# Tuning a minibinder against PFL_1499

The target is PFL_1499, a protein of the UPF0260 family.

Target sequence, which may cover a single domain: MAAKVEPFWIRKTLEQLDQDEWESLCDGCGLCCLQKLEDEDDNSVYYTRIACKLLDLKTCQCSDYPNRRDSVPDCIQLTPGKADEFKWLPRTCGYRLVSEGKDLPLWHHLVCGDRDAVHHERISQSGRMLAEGSVAEEDWEDHLIFRAG

Its binding site combines acidic patches, several arginines and a short hydrophobic stretch near the end of the chain.

The starting binder, a helical protein of 85 residues: QQPSREEVVRRLLRMMREFMEKHRGESEDFRWLFKRLRRMFDSGDYSREALRRLLRMIETYMDYYGDAAWVLLQEMKDRVERFLQ

Modelled complex:
Amino acid sequence: MAAKVEPFWIRKTLEQLDQDEWESLCDGCGLCCLQKLEDEDDNSVYYTRIACKLLDLKTCQCSDYPNRRDSVPDCIQLTPGKADEFKWLPRTCGYRLVSEGKDLPLWHHLVCGDRDAVHHERISQSGRMLAEGSVAEEDWEDHLIFRAG
Amino acid sequence: QQPSREEVVRRLLRMMREFMEKHRGESEDFRWLFKRLRRMFDSGDYSREALRRLLRMIETYMDYYGDAAWVLLQEMKDRVERFLQ
């Protein structure tokens, strides 16, 4: 007889996670590193396919994660104390889902054991992103993909 | 007989509105595209440049969405492309 053990992301609050658990919530999608536009009419925020200059377009990983705020000051902070800001993360983001008391999706590597499922399920935008410098900022609104929030 | 630029944009607006009403789970993601269409229609800006920018938005959405959304976007793309030729 084995006791049913709930996963740590169900059992624990964000503040209770150790560093390894915290970092494992990231699905590697790279979506939070996409440039965003605010609609001036209602202040809604939309993601574009234009990638932050630090994002590796092939791996969907930040090329300088420790120092990213030195060159990208608006980069979101992923700490438990900033959970109120997680509503701006993509709807599939593990940090947002857990902060909202929700389970992780079936394609998340913590659930399925496959770190590439995020790419196979087309959650990440690998192969479909444009480098920040390749598109003039006034043209970014032609490259919207989904709404934040 | 070929439809006018206004008739094409009006048709796209109707198609998008109907899709968003039928598929409420996806409607928020498409609000900016719908607002682009409304702005074009309200201002009467049917220039080739405005249509090319609209086409770029449609194609960007098609890269990210499948199923019913892709079918809608493909039909919208076809209508814009036929007019631009």

The binder's second and third helices face the site, which includes the target's Asp39, Tyr46 and the run from Glu141 to Arg147. Every structure and binding effect here is predicted by computer, not measured. Each mutant is compared with the parent sequence, the best design up to that point.

## 1. Y64L

Q: After Y64L, how well does this binder bind?

A: Probably far less well than before. The binder's Tyr64, on helix 3, rests against the target's Gln125 and Ile145. With leucine there, no reliable complex emerges, suggesting that the broad aromatic ring is needed. Tyrosine stays.

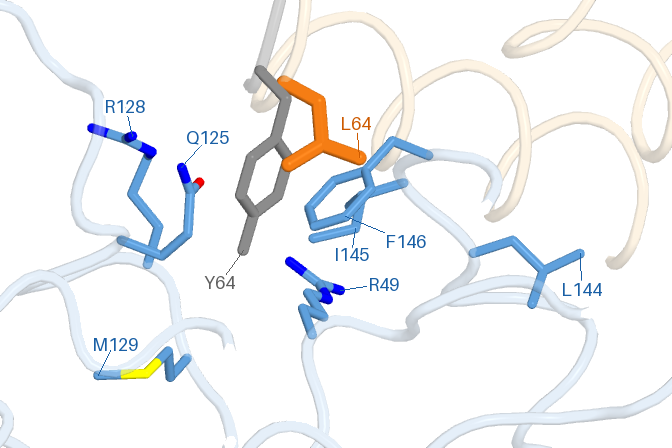
Y64L overlaid on the parent's pose, with the old side chain gray, the new one orange and target residues, including Gln125, Ile145 and Phe146, blue. Throughout, dashed lines are the polar contacts of just the one model drawn; the description keeps to bonds found in a majority of the models.

## 2. W32L

Q: What's the binding outcome of W32L?

A: A large predicted reduction. Trp32, on binder helix 2, touches the target's Leu37, Glu38, Asp39, Tyr46 and Leu144 and hydrogen-bonds to Glu141. The mutant cannot be placed with confidence, perhaps because short, branched leucine lacks the reach for this surface.

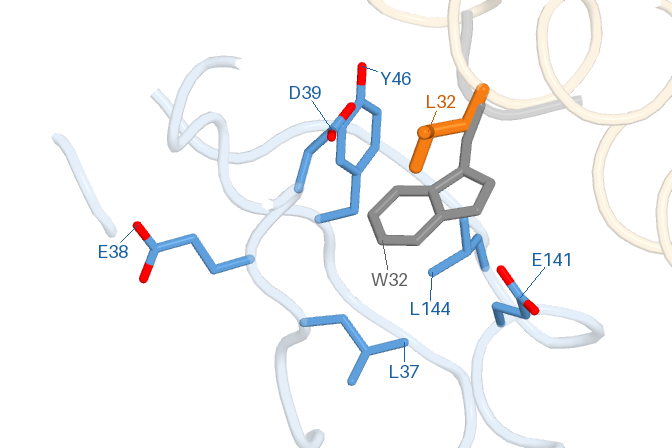
W32L among target residues including Asp39, Tyr46, Glu141 and Leu144.

## 3. D29T

Q: Verdict on D29T?

A: Highly detrimental, by prediction. Asp29 on binder helix 2 forms a salt bridge with the target's Arg91, contacts Phe146 and hydrogen-bonds to the backbone of Arg147. Threonine leaves the binding mode uncertain. Its branched shape may suit that backbone bond poorly.

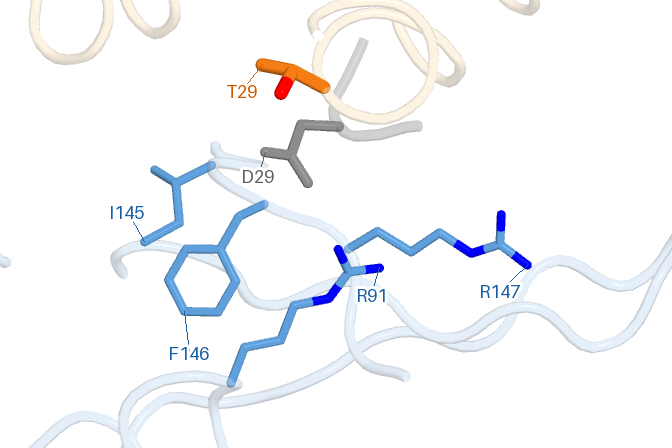
D29T beside the target's Arg91, Phe146 and Arg147.

## 4. Y61F

Q: How well does the binder bind with Y61F?

A: Probably far better. Tyr61 on binder helix 3 lies against the target's Leu144, while phenylalanine reaches Ile145 too. Removing the hydroxyl plausibly spares the cost of burying a polar group on a hydrophobic patch. This mutant becomes the parent sequence.

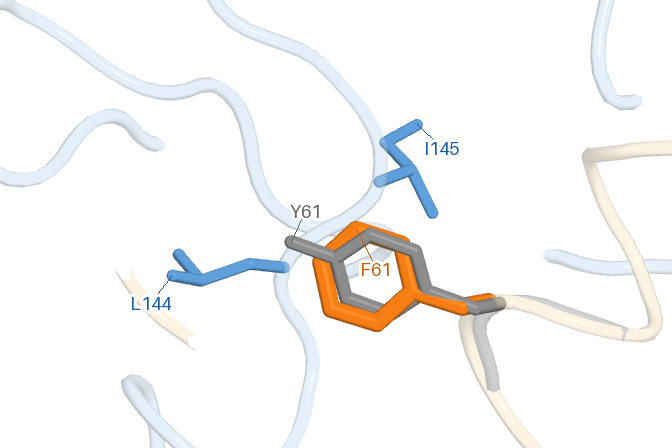
Y61F with the target's Leu144 and Ile145.

## 5. R36I, R53H and R56E

Q: What do R36I, R53H and R56E together do to binding?

A: They bring a steep predicted drop. The binder's Arg36, Arg53 and Arg56 all pair with the target's Asp142, with Arg36 also reaching Glu141 and Arg53 reaching Asp139. The mutant finds no dependable placement. Losing positive charge opposite an acidic patch is the likely cause, though the mutations' effects cannot be separated.

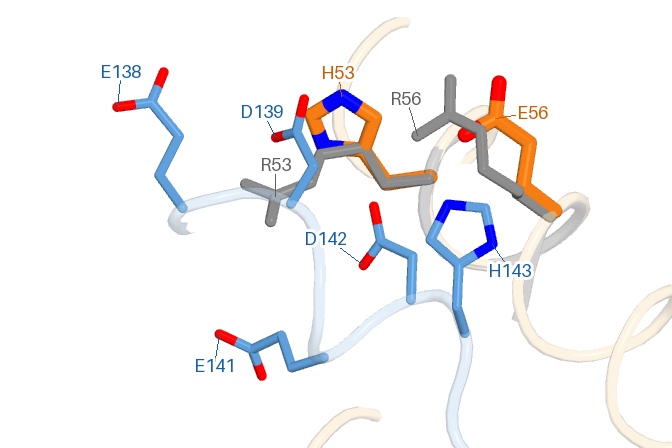
R53H and R56E laid onto the parent's pose near the target's Asp139, Asp142 and His143.

## 6. E28Q, R36K and R53L

Q: Verdict on E28Q, R36K and R53L?

A: Predicted to be very harmful, with no convincing complex. In the parent sequence, Glu28 on helix 2 contacts the target's Tyr46 and Arg147. Lysine preserves the charge at binder position 36, but leucine at 53 cannot form salt bridges with the target's Asp139 and Asp142. That loss is a suspect, although this mutant does not isolate it.

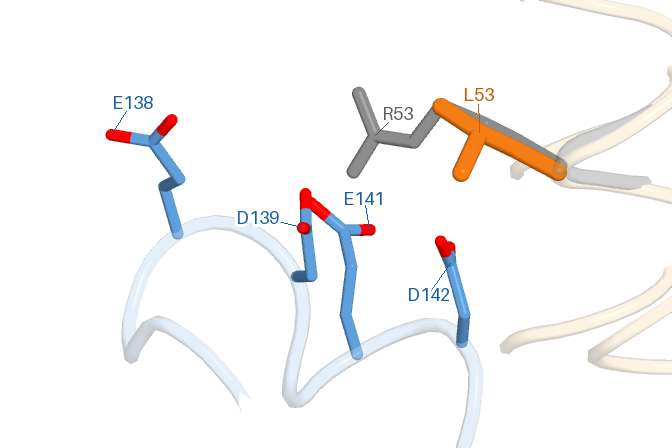
R53L superimposed on the parent's pose by the target's Glu138, Asp139 and Asp142.

## 7. R31Q

Q: After R31Q, how well does the binder bind?

A: Probably better than before. Arg31 on binder helix 2 sits near the target's Arg147, so neutral glutamine presumably relieves a repulsion. It only grazes the target's Tyr46, while the binder's Asp29 picks up contact with Phe146 again. R31Q joins the parent sequence.

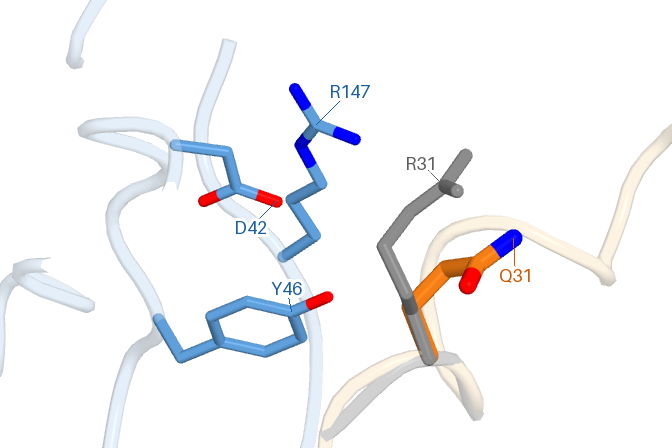
R31Q near the target's Asp42, Tyr46 and Arg147.

## 8. V8A, G66E and E81R

Q: What's the binding outcome of V8A, G66E and E81R?

A: A predicted reduction. These binder positions lie in helix 1, a loop and helix 4, and none keeps steady contact with the target before or after. The binder's Phe61 loses contact with the target's Ile145, but nothing at the mutated positions explains why.

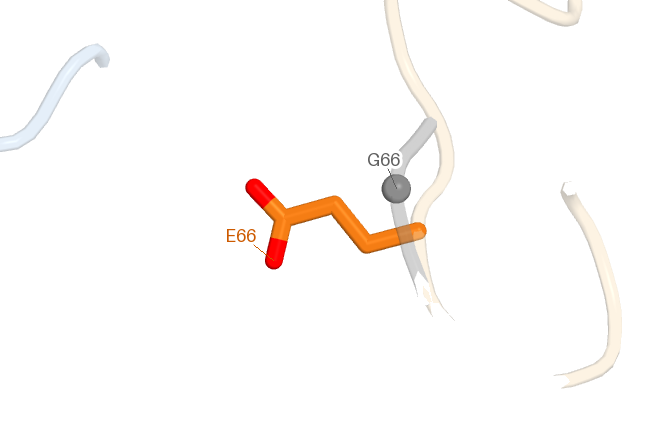
G66E, with no target residue near enough to draw.

## 9. R14I, W32M and E49Y

Q: Verdict on R14I, W32M and E49Y?

A: Detrimental, as modelled. The binder's Met32 keeps contact with the target's Asp39, Tyr46 and Leu144 but gives up Leu37, Glu38 and Glu141. Binder position 14 stays off the interface, Tyr49 just brushes the target's Asp139, and Phe61 again loses Ile145. No single mutation can be blamed.

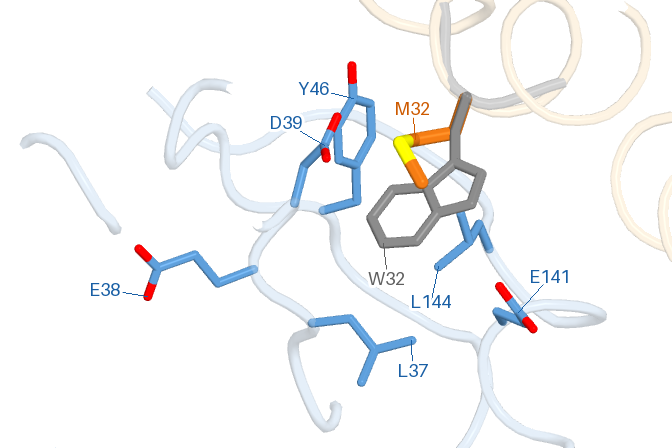
W32M with target residues including Leu37, Asp39, Tyr46 and Leu144.

## 10. Y64V

Q: How well does the binder bind after Y64V?

A: Probably much less well. In the current parent sequence, Tyr64 spans the target's Gln125, Ile145 and Phe146, whereas valine reaches only Ile145. The binder's Glu28 and Trp32 also lose contacts, though Lys35 gains a hydrogen bond to the target's Ser44. Like leucine, valine seems too small here.

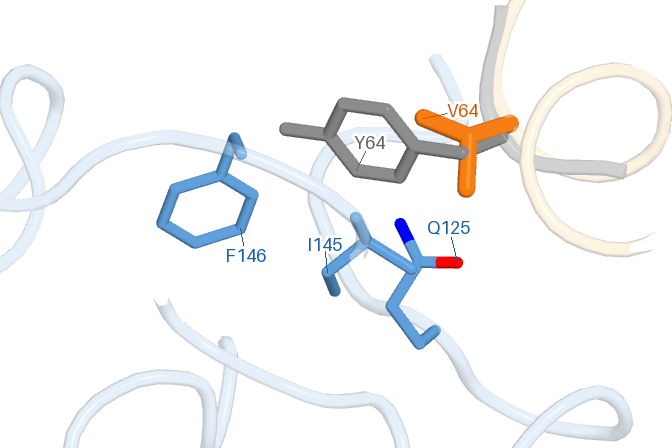
Y64V against the target's Gln125, Ile145 and Phe146.

## 11. F61W

Q: What does F61W do to binding?

A: A large reduction is expected. The binder's Phe61 fits against the target's Leu144 and Ile145, but tryptophan yields no trustworthy arrangement of the two proteins. Its double ring may be too bulky, and like tyrosine it brings a polar group.

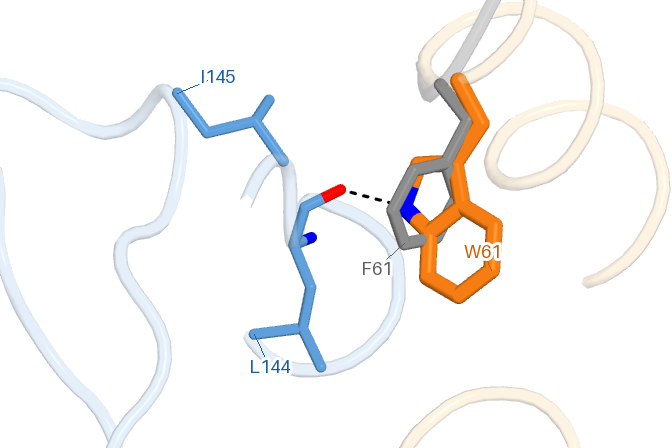
F61W next to the target's Leu144 and Ile145.

## 12. K35R

Q: Verdict on K35R?

A: Strongly detrimental in the prediction. Lys35 on binder helix 2 forms salt bridges with the target's Asp39, Asp41 and Asp42, and arginine misses Asp41. The binder also loses the hydrogen bond from Trp32 to the target's Glu141 and the contact from Phe61 to Ile145. Shape appears to matter as well as charge.

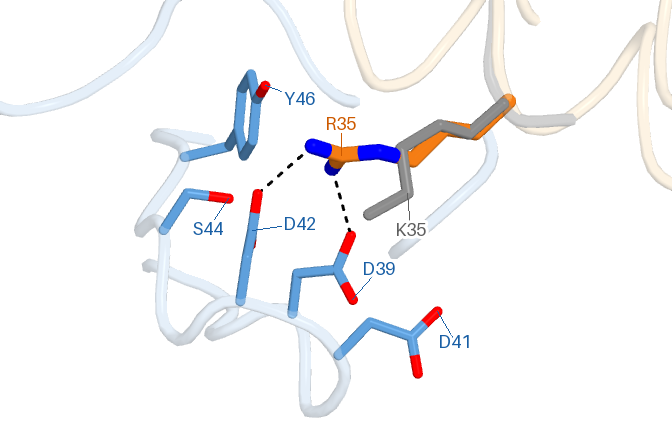
K35R among target residues including Asp39, Asp41 and Asp42.

## 13. E28Q, K35E and R56Q

Q: After E28Q, K35E and R56Q, how well does the binder bind?

A: Probably far less well, and its position on the target becomes uncertain. K35E puts a negative charge where lysine faces the target's Asp39, Asp41 and Asp42. R56Q removes a charged partner of Asp142, and E28Q neutralizes a neighbour of Arg147. Together they likely spoil the charge match.

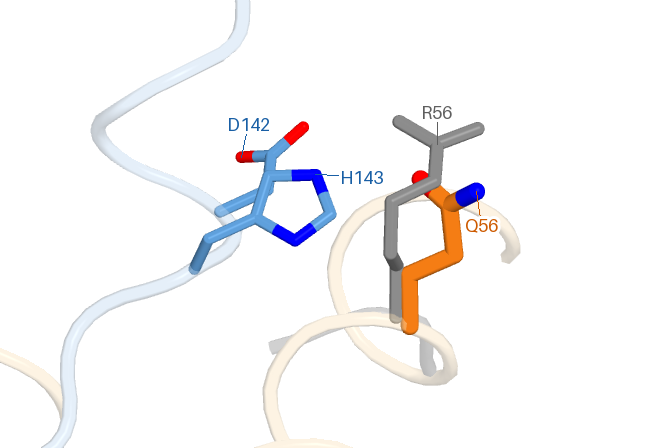
R56Q placed on the parent's pose beside the target's Asp142 and His143.

## 14. F61L

Q: What's the binding outcome of F61L?

A: No meaningful shift is predicted. Leucine keeps contact with the target's Ile145 but not Leu144. The binder's Trp32 loses the target's Leu37 and Glu38, and its hydrogen bond moves to the backbone of Glu141. A medium-sized, nonpolar side chain seems sufficient at 61, and the parent sequence keeps phenylalanine.

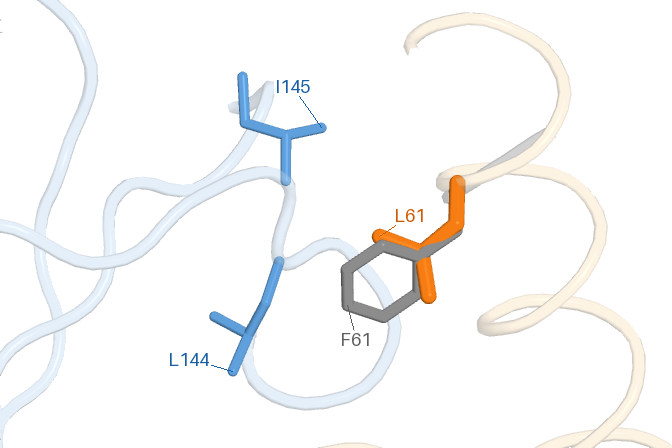
F61L alongside the target's Leu144 and Ile145.

## 15. D29H, W32M and E59S

Q: Verdict on D29H, W32M and E59S?

A: Predicted to be beneficial. The binder's His29 holds on to the target's Phe146 and Arg147 backbone but lacks the salt bridge to Arg91. Met32 covers just the target's Asp39, Tyr46 and Leu144, and binder position 59 has no lasting contact either way. The binder's Glu28 also loses its backbone hydrogen bond to Tyr46.

These contacts do not explain the gain, and no mutation earns the credit alone. All three enter the parent sequence.

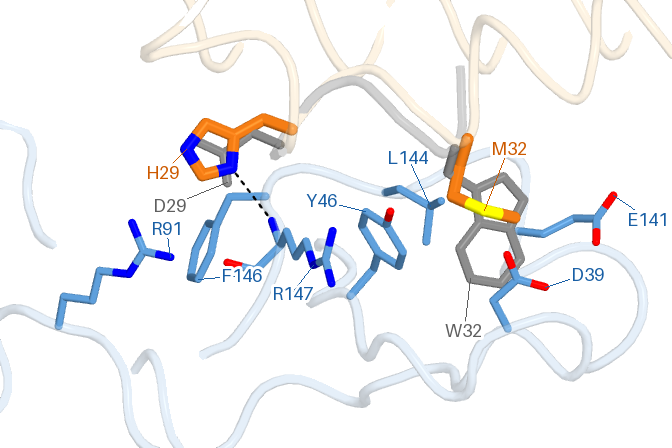
W32M and D29H with target residues including Tyr46, Arg91, Leu144 and Phe146.

## 16. M57R

Q: How well does the binder bind with M57R?

A: Probably much less well. Met57 on binder helix 3 leans on the target's Asp142. Arginine adds salt bridges to Glu141 and Asp142, and new hydrogen bonds appear elsewhere, but the binder's Arg36 loses its pairing with Asp142. Another arginine may simply crowd those already serving this patch.

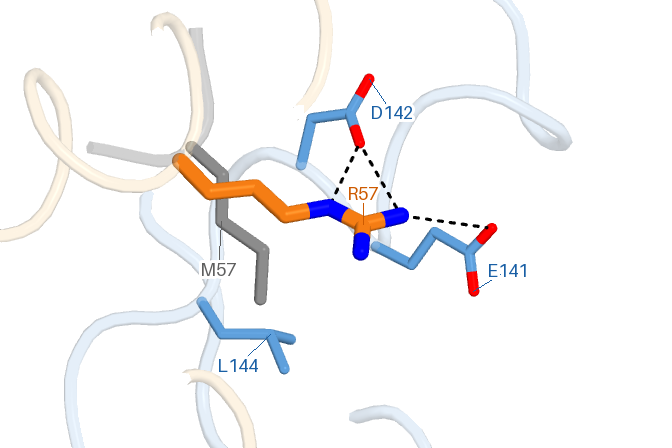
M57R by the target's Glu141, Asp142 and Leu144.

## 17. Q31E

Q: What's the binding outcome of Q31E?

A: A computed reduction. Where glutamine skims the target's Tyr46, glutamate hydrogen-bonds to it and pairs with Arg147. Neighbouring contacts shift, however: despite some gains, the binder's Met32, Lys35 and Arg36 lose the target's Asp39, Asp41 and Glu141, respectively. That trade may cost more than it returns.

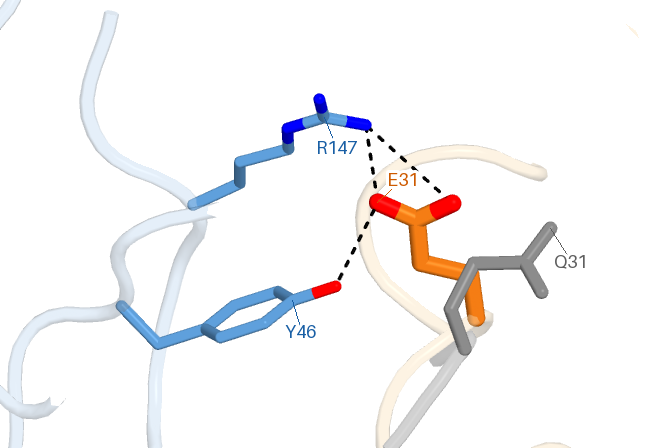
Q31E with the target's Tyr46 and Arg147.

## 18. R53M

Q: Verdict on R53M?

A: Severely detrimental, as modelled. Arg53 on binder helix 3 pairs with the target's Asp139 and Asp142 and hydrogen-bonds to the backbone of Glu138. Methionine is long but uncharged, and no credible complex results. This lone mutation supports the idea that arginine's charged tip anchors the binder.

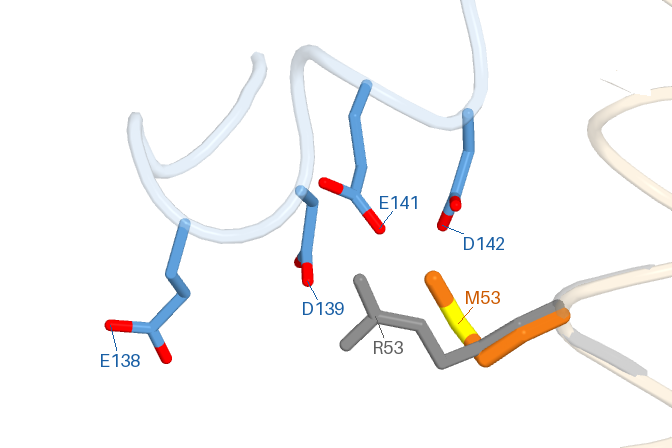
R53M overlaid on the parent's pose near the target's Glu138, Asp139 and Asp142.

## 19. E28Q

Q: After E28Q alone, how well does the binder bind?

A: Probably about as well as before. Glutamine gives up a salt bridge with the target's Arg91 but stays against Arg147, which the binder's His29 now leans on too. The charge seems dispensable, so the accompanying mutations likely drive the losses in mutants 6 and 13. The parent sequence keeps Glu28.

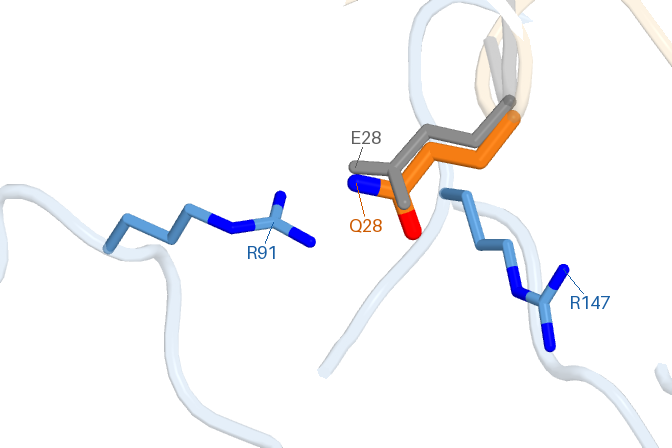
E28Q beside the target's Arg91 and Arg147.

## What this target wants

The best design is mutant 15, which carries D29H, R31Q, W32M, E59S and Y61F. It is predicted to bind far better than the starting binder, with a confidently modelled interface.

Final sequence: QQPSREEVVRRLLRMMREFMEKHRGESEHFQMLFKRLRRMFDSGDYSREALRRLLRMISTFMDYYGDAAWVLLQEMKDRVERFLQ

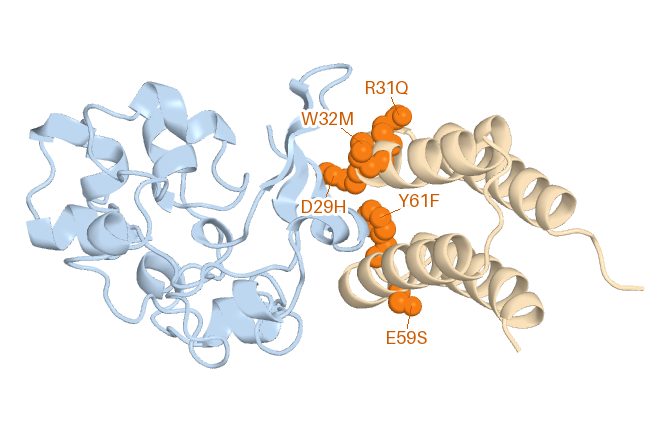
The whole final complex, with the target pale blue, the binder pale orange and side chains changed from the start as orange spheres.

On the target's hydrophobic stretch, Leu144 to Phe146, the predictions favor phenylalanine or leucine at binder position 61 and tyrosine at 64. For the acidic patches, they favor the binder's Lys35 opposite Asp39 and Asp41, and Arg53 opposite Asp139 and Asp142. The binder's Arg36 and Arg56 look worth keeping too, although they are changed only in combinations. Its Thr60, Asp63 and Tyr65 supply further polar contacts that remain untested.

Near the target's Tyr46 and Arg147, the predictions favor neutral glutamine at binder position 31 and accept glutamate or glutamine at 28. Positions 29 and 32 work as aspartate with tryptophan or, alongside Ser59, as histidine with methionine.

They disfavor tyrosine or tryptophan at 61, smaller aliphatic residues at 64, threonine at 29, leucine at 32, arginine at 35 and loss of the arginine at 53. They also caution against judging a mutation by its new salt bridges: Arg57 and Glu31 each make them, yet each lowers predicted binding.